The target is an anti-anti-sigma regulatory factor (antagonist of anti-sigma factor) from Oscillatoriales.

Target sequence: MTSSQAIRQPIVFQPQAGLDEATLSTIEQAVAQCDRGTLFAIDMSQVEMIDSPGLFTLVSALRTAREHGSRLAIYHLKSPVRVIFEITQLDRLFEIFDTQEAAIAAIAPELSSSNTNSDLAAA

Starting nanobody, numbered sequentially along the chain: EVQLVESGGGLVQPGGSLTLSCAASGFTFSSYLMAWYRQAPGKKRELVAFILSSGRTDYMDSVKGRFTISRDNAKNSVYLQMNSLRAEDTAVYYCAAIPRNFNNISWGQGTLVTVSS

A model of the two together, with the target as the first chain:
Amino acid sequence: MTSSQAIRQPIVFQPQAGLDEATLSTIEQAVAQCDRGTLFAIDMSQVEMIDSPGLFTLVSALRTAREHGSRLAIYHLKSPVRVIFEITQLDRLFEIFDTQEAAIAAIAPELSSSNTNSDLAAA
Amino acid sequence: EVQLVESGGGLVQPGGSLTLSCAASGFTFSSYLMAWYRQAPGKKRELVAFILSSGRTDYMDSVKGRFTISRDNAKNSVYLQMNSLRAEDTAVYYCAAIPRNFNNISWGQGTLVTVSS
Repeated sequence: MTSSQAIRQPIVFQPQAGLDEATLSTIEQAVAQCDRGTLFAIDMSQVEMIDSPGLFTLVSALRTAREHGSRLAIYHLKSPVRVIFEITQLDRLFEIFDTQEAAIAAIAPELSSSNTNSDLAAA
Repeated sequence: EVQLVESGGGLVQPGGSLTLSCAASGFTFSSYLMAWYRQAPGKKRELVAFILSSGRTDYMDSVKGRFTISRDNAKNSVYLQMNSLRAEDTAVYYCAAIPRNFNNISWGQGTLVTVSS
């Protein structure tokens, strides 16, 4: 039985080269199948550059997660991609972290901070 | 070579509306991400909204629901419809053009929007 607090571990996607339509579809399907308050994460360690189709994927994934009451984190941005996010200020749109652990530390406590229903997580 | 010319700024009362326009030339407009940024006195320039070459849009939370960005690729123009204006929207608004590979940002000269009673 899934717990409303089970979001302590994110559901992680690791695109292999680029952010394409298949990646977006996979994320959208996972979000639709998960409970509210789930942390989703995109590991960007294999993404060398970002372009307009890649940004479309990220924005669409972010919107999908937020509309379903969930959060989307991004981490392991390579330097060229990080510079693009900083120059464009897209880093203000996304929740960006250096590591998965940093994302969990920052977001998971917030998602479970008002634990009025959390005493049944073990059920 | 890239040229961006904003217009439509002015003085407006709280709750009012304005439409900003940006005429672009010197590049293949339809392939660029277009965006509006703003800079209030004493603050850093901040992203407001953007529109991808595909037409997909997004907005910073402070303006979502009140502002609408659009583009007309036939006229090489991008627009920002601003409704329900508030004093904190007072700023110089800049049109920005960002190429497909995101390697540069080209800026217009800006247009002043003042929201005051």

The structures and binding outcomes here are all predictions, with no measurements behind them.

## Round 1: Leu33Asp and Asp58Asn

With Leu33Asp in CDR1 and Asp58Asn in CDR2, predicted binding gets better than in the starting design. Leu33 only grazes the target's Ser52 and Leu55, whereas Asp33 hydrogen-bonds to that serine. Asn58 gives up a salt bridge to target Arg63, but its amide, which can donate as well as accept, hydrogen-bonds to target Ser60 and the backbone of Phe56.

The pose shifts too: the binder's framework loses its backbone hydrogen bonds to target Gln89, and binder Phe50 moves from target Val59 to Phe56. Neither substitution can take the credit alone, and both go forward in the running best.

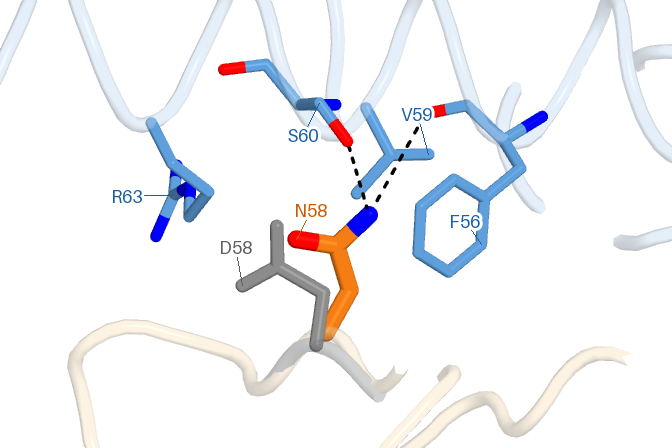
Asp58Asn, with the old binder laid onto the new pose, showing the old side chain in gray, the new one in orange, and target Phe56, Val59, Ser60 and Arg63 in blue. Dashes in these pictures mark polar contacts in a single prediction; the text counts only contacts that most of the models share.

## Round 2: Leu52Asn

Leu52Asn in CDR2, compared with the running best, produces far looser predicted binding. The leucine rests against target Phe56, and the variant cannot be placed reliably on the target. A small polar amide is probably a poor partner for that aromatic ring, and the leucine stays.

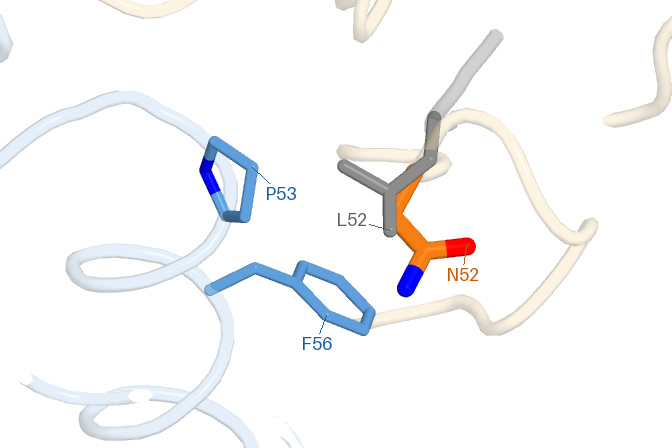
Leu52Asn beside target Pro53 and Phe56.

## Round 3: Leu52Arg

Following Leu52Arg, the binder is expected to hold the target less tightly. Arginine keeps the contact with target Phe56, reaches Pro53 and hydrogen-bonds to Thr57. The added contacts may not repay the cost of confining a long, charged side chain, and we keep leucine.

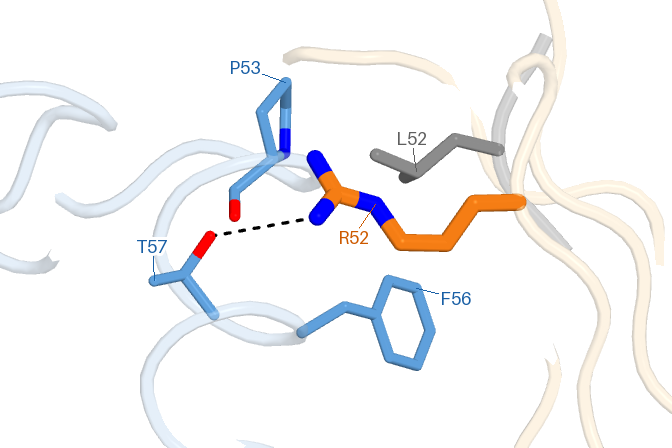
Leu52Arg with target Pro53, Phe56 and Thr57.

## Round 4: Phe50Ile

When it comes to Phe50Ile in CDR2, modelled binding gets worse. The binder's ring lies against target Phe56, which isoleucine hardly reaches, and binder Tyr37 also loses contact with target Gln89. The reach and flat face of phenylalanine seem to matter, and it is retained.

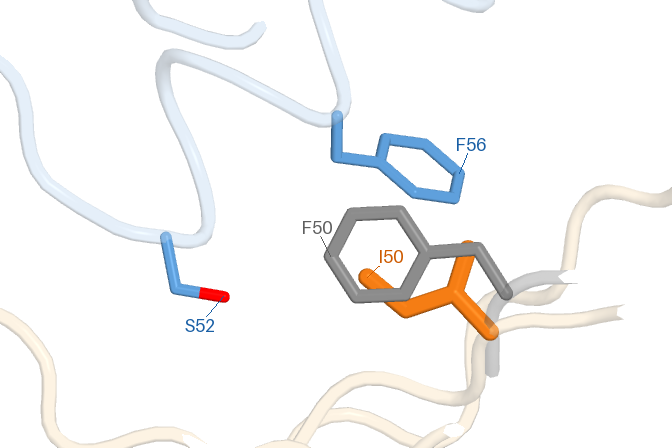
Phe50Ile near target Ser52 and Phe56.

## Round 5: Pro99Leu

Pro99Leu in CDR3 gives looser predicted binding than the running best. Proline only brushes target Ser52, and leucine finds no lasting partner. Elsewhere, binder Tyr37 and Arg100 lose their contacts with target Gln89 and Asp51, respectively. Proline stays; by restricting the backbone, it may help shape the loop.

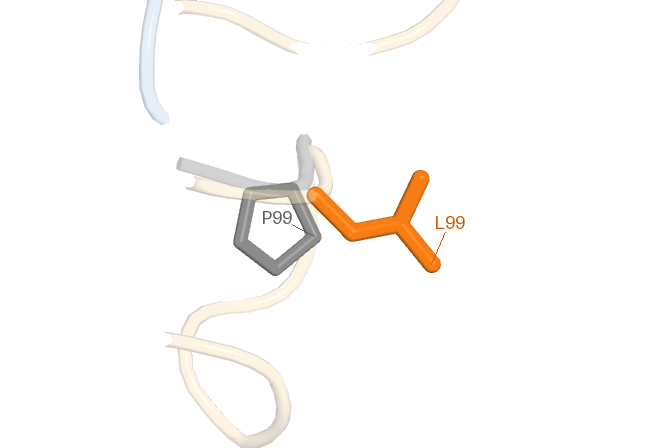
Pro99Leu, with no target residue near enough to draw.

## Round 6: Phe102Leu

After Phe102Leu in CDR3, the binder is predicted to bind more tightly. Leucine meets the target's Ile50, Asp51, Ser52, Leu55 and Ile84 just as phenylalanine does, while dropping Thr88. Since no contact is gained, my guess is that a smaller side chain settles more easily into this largely nonpolar patch. Leu102 joins the running best.

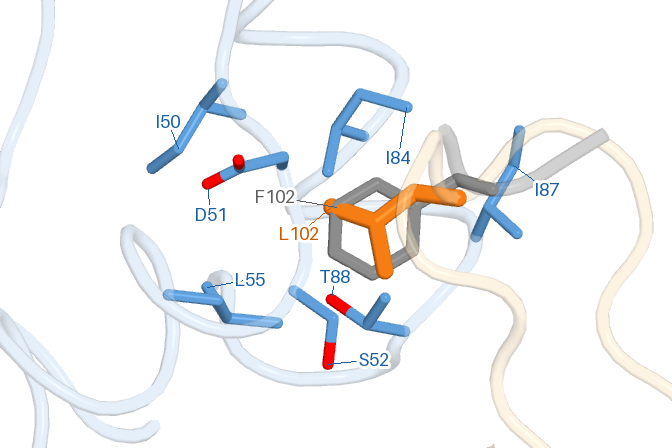
Phe102Leu among target Ile50, Asp51, Ser52, Leu55, Ile84, Ile87 and Thr88.

## Round 7: Leu52Asn alongside Leu102

With Leu52Asn, now in the binder carrying Leu102, predicted binding gets worse. This time asparagine is seen against target Phe56, and binder Leu47 picks up target Val59. Simply touching the ring appears to be insufficient, and the substitution is dropped.

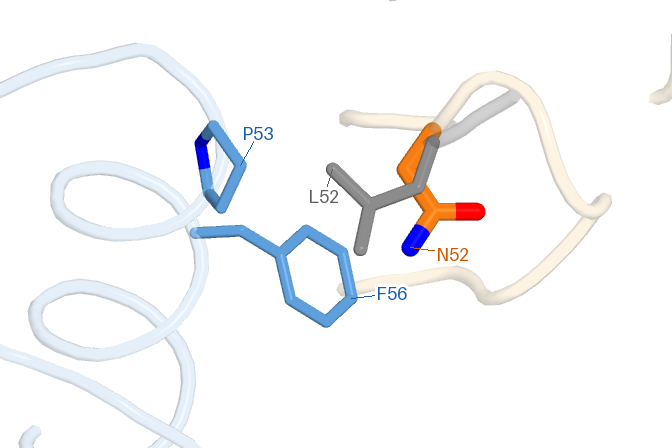
Leu52Asn next to target Pro53 and Phe56.

## Round 8: Leu52Met

Leu52Met, set against the running best, produces weaker computed binding. Methionine touches target Pro53 as well as Phe56, while the salt bridge from binder Asp61 to target Arg66 disappears. Methionine is nonpolar too, so leucine's compact, branched shape may count as well as its hydrophobicity. Leu52 remains.

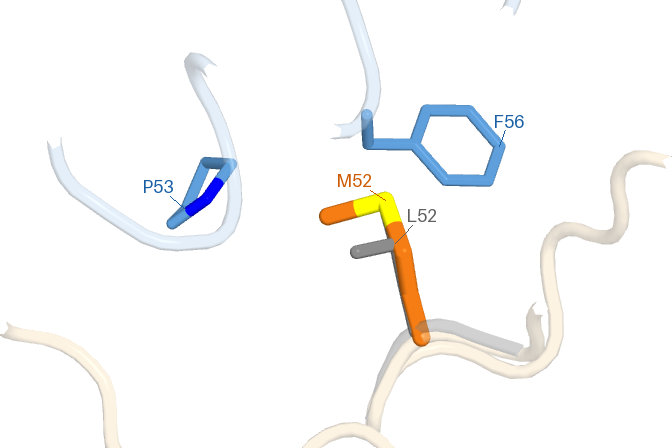
Leu52Met with target Pro53 and Phe56.

## Round 9: Arg56Gly and Leu102Tyr

Following Arg56Gly in CDR2 and Leu102Tyr, the binder is expected to bind far less tightly. Glycine removes both the arginine's salt bridge to target Glu21 and its packing against Phe56. Tyr102 keeps most of leucine's partners, exchanging target Ile50 for Leu90.

Binder Leu47 and Phe50 also come away from target Leu90 and Phe56, respectively, although the backbone of binder Arg45 regains its hydrogen bond to target Gln89. Uncovering target Phe56 and adding bulk at binder position 102 could both contribute. Neither substitution is kept.

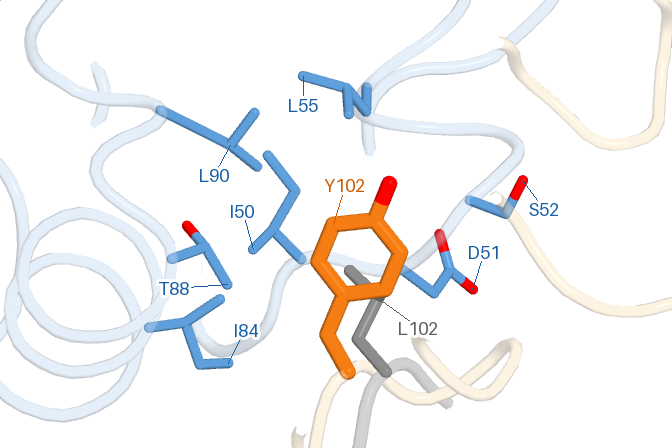
Leu102Tyr among target Ile50, Asp51, Ser52, Leu55, Ile84, Thr88 and Leu90.

## Round 10: Leu52Asp and Leu102Phe

As for Leu52Asp with Leu102Phe, predicted binding gets much worse, and no dependable pose emerges. The pair puts a charge where leucine meets target Phe56 and undoes the substitution from round 6. Earlier rounds make both suspect, and both leucines stay.

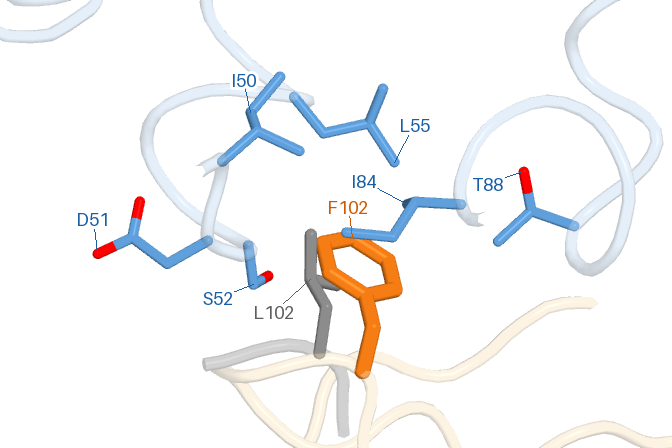
Leu102Phe with target Ile50, Asp51, Ser52, Leu55, Ile84 and Thr88.

## Round 11: Phe50Tyr and Leu102Gln

Phe50Tyr and Leu102Gln together produce far looser modelled binding than the running best. Both add polar groups to side chains that lie against target Leu55 and its nonpolar neighbors, which could be costly. The variant's placement is too uncertain to check that idea, and the pair is set aside.

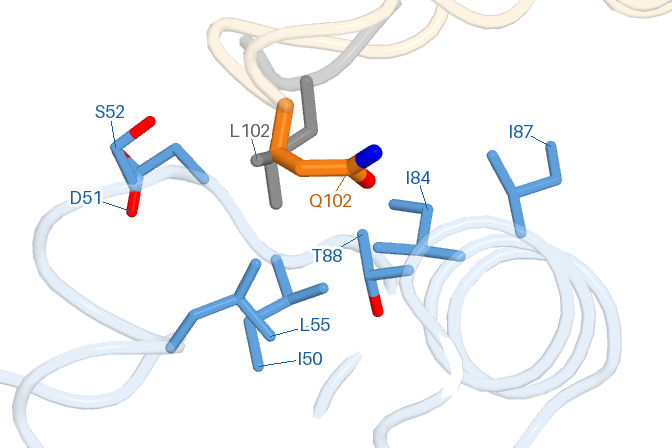
Leu102Gln amid target Ile50, Asp51, Ser52, Leu55, Ile84, Ile87 and Thr88.

## Round 12: Asp33Tyr and Leu102Thr

After Asp33Tyr and Leu102Thr, the binder is predicted to hold on much less tightly. A bulky ring replaces the carboxylate that hydrogen-bonds to target Ser52, and threonine offers less reach toward target Leu55 and Ile84. Without a trustworthy pose, either explanation is conjecture. The running best is unchanged.

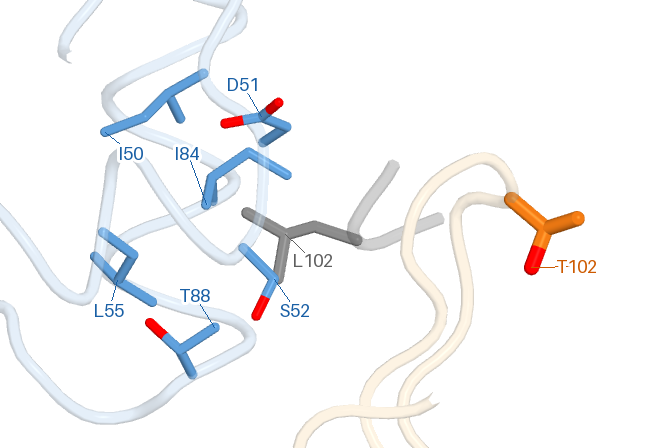
Leu102Thr, with the variant laid onto the earlier design's pose, near target Ile50, Asp51, Ser52, Leu55, Ile84 and Thr88.

## Round 13: Arg100Asp and Leu102Met

With Arg100Asp and Leu102Met in CDR3, computed binding gets much worse. Arg100 lies against target Asp51 and Pro53 and forms a backbone-to-backbone hydrogen bond with Ser52, whereas aspartate only skims Asp51 and Ser52. Methionine keeps leucine's partners apart from target Ile50. Repulsion between the binder's new aspartate and target Asp51 is plausible, but the pair does not isolate it. Neither goes forward.

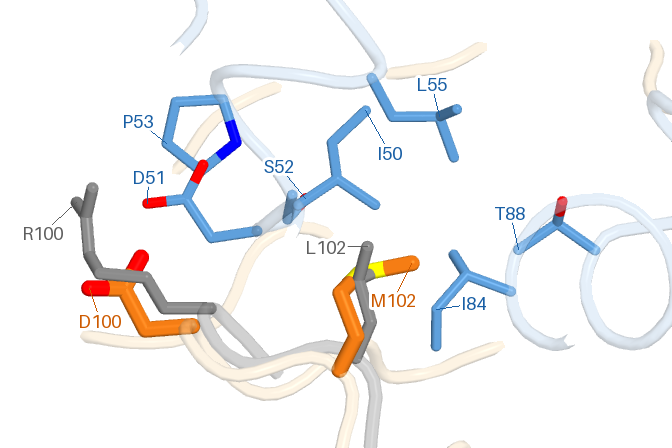
Leu102Met and Arg100Asp with target Ile50, Asp51, Ser52, Pro53, Leu55, Ile84 and Thr88.

## Round 14: Leu52Asn and Asn58Asp

Leu52Asn with Asn58Asp gives far weaker predicted binding than the running best. Asn52 scarcely meets target Phe56. Asp58 keeps the hydrogen bond to target Ser60 and forms a salt bridge with Arg63, but loses Val59 and the hydrogen bond to the Phe56 backbone. The drop exceeds that for Leu52Asn alone in round 7, suggesting that aspartate adds a cost in this setting. Both are discarded.

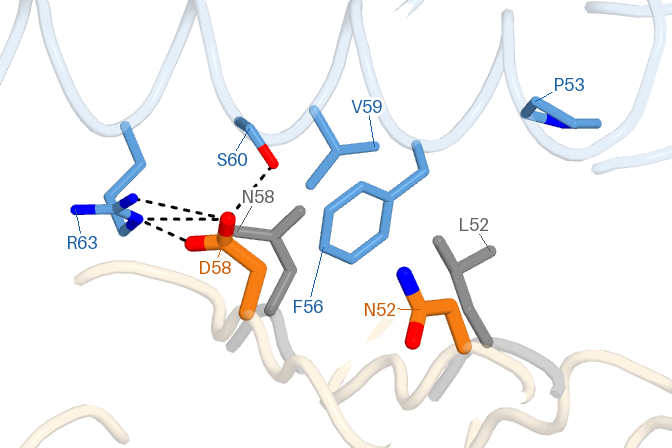
Asn58Asp and Leu52Asn along target Pro53, Phe56, Val59, Ser60 and Arg63.

## Round 15: Asp33Ala and Pro99Tyr

Following Asp33Ala and Pro99Tyr, the binder is expected to bind far less tightly. Alanine cannot supply the side-chain hydrogen bond to target Ser52, and tyrosine replaces proline's glancing contact there with nothing stable. Binder Lys44 also comes near the similarly charged target Arg92. The lost bond and an altered loop may both matter, and we keep Asp33 and Pro99.

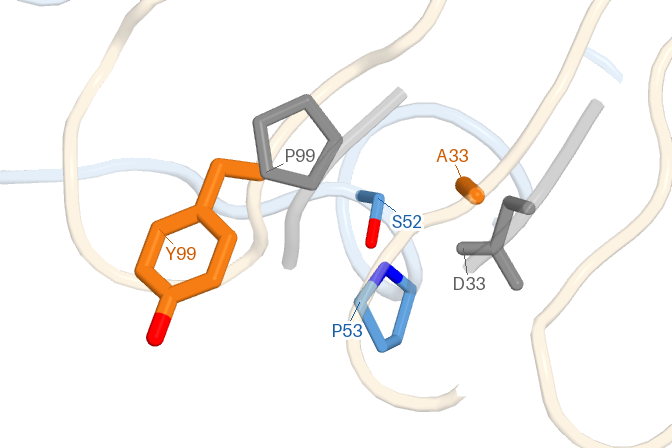
Asp33Ala and Pro99Tyr near target Ser52 and Pro53.

## Round 16: Ile98Leu

When it comes to Ile98Leu in CDR3, predicted binding gets better. Isoleucine just grazes target Ser52, while leucine, branching one carbon farther out, sits against it. That closer fit may outweigh the apparent costs: binder Arg100 loses its backbone hydrogen bond to target Ser52 and its contact with Pro53, binder Arg45 leaves target Gln89, and binder Lys44 brings its positive charge near target Arg92. Leu98 is carried forward.

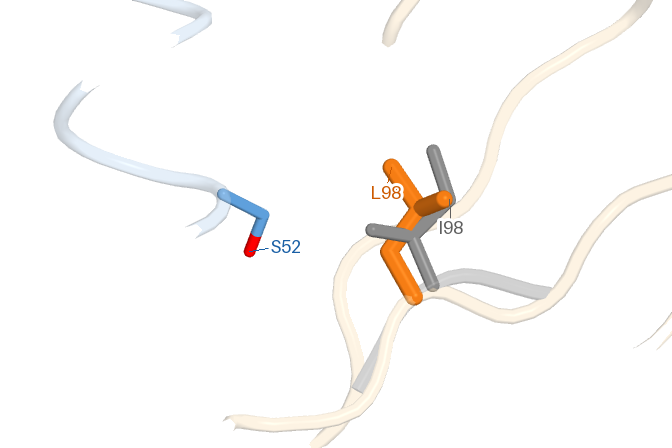
Ile98Leu beside target Ser52.

## Round 17: Asn58Asp and Leu102Lys

Asn58Asp and Leu102Lys, compared with the running best, produce roughly equivalent predicted binding. Asp58 again trades target Val59 and the Phe56 backbone hydrogen bond for a salt bridge to Arg63. Lys102 makes no persistent contact, giving up target Asp51, Ser52, Leu55 and Ile84.

Meanwhile, binder Arg45, Pro99 and Asn103 gain target Gln89, Thr88 and Ile84, respectively. These may compensate, but the contacts do not really explain why losing the leucine costs so little. The running best stays as it is.

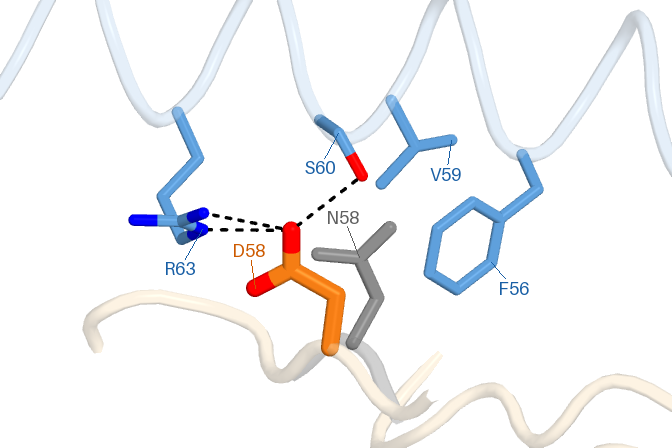
Asn58Asp with target Phe56, Val59, Ser60 and Arg63.

## The final design

The overall best carries Leu33Asp, Asp58Asn, Ile98Leu and Phe102Leu. It is predicted to bind far better than the starting design, with moderate confidence in the modelled interface.

Final sequence: EVQLVESGGGLVQPGGSLTLSCAASGFTFSSYDMAWYRQAPGKKRELVAFILSSGRTNYMDSVKGRFTISRDNAKNSVYLQMNSLRAEDTAVYYCAALPRNLNNISWGQGTLVTVSS

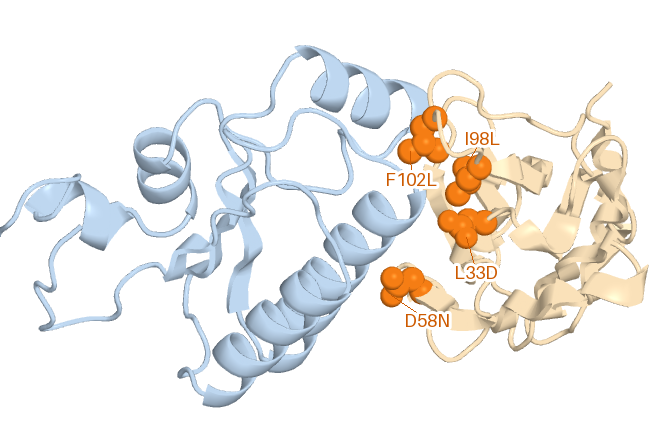
The whole final complex, with the target in pale blue, the binder in pale orange, and side chains that differ from the start as orange spheres.

## What this target wants from a binder

The predictions favor a binder that surrounds target Phe56 with CDR2. Single substitutions support phenylalanine over isoleucine at binder position 50, and leucine over asparagine, arginine or methionine at 52. Binder Arg56 adds packing and a salt bridge to target Glu21, and Asn58 hydrogen-bonds along the helix bearing target Phe56. The evidence for those two comes only from paired substitutions, and aspartate at 58 is tolerated in one pairing.

Around target Ser52, the favored binder has a small hydrogen-bond acceptor at 33, also tested only in pairs, with leucine at 98 and proline at 99. At binder position 102, leucine suits the patch around target Leu55 and Ile84 better than phenylalanine does, although the lysine pairing suggests that this contact is not indispensable. In the framework, Tyr37, Leu47 and Met60 meet target Thr88, Leu90 and Leu93, while Asp61 and Lys64 form salt bridges with target Arg66 and Glu67; none of these is tested by substitution.

The predictions argue against thinning the nonpolar cover on target Phe56, replacing binder Pro99, or returning an aromatic ring to binder position 102. More tentatively, they disfavor an acidic side chain near target Asp51. Throughout, the fit of a side chain seems a better guide than how many neighbors it touches.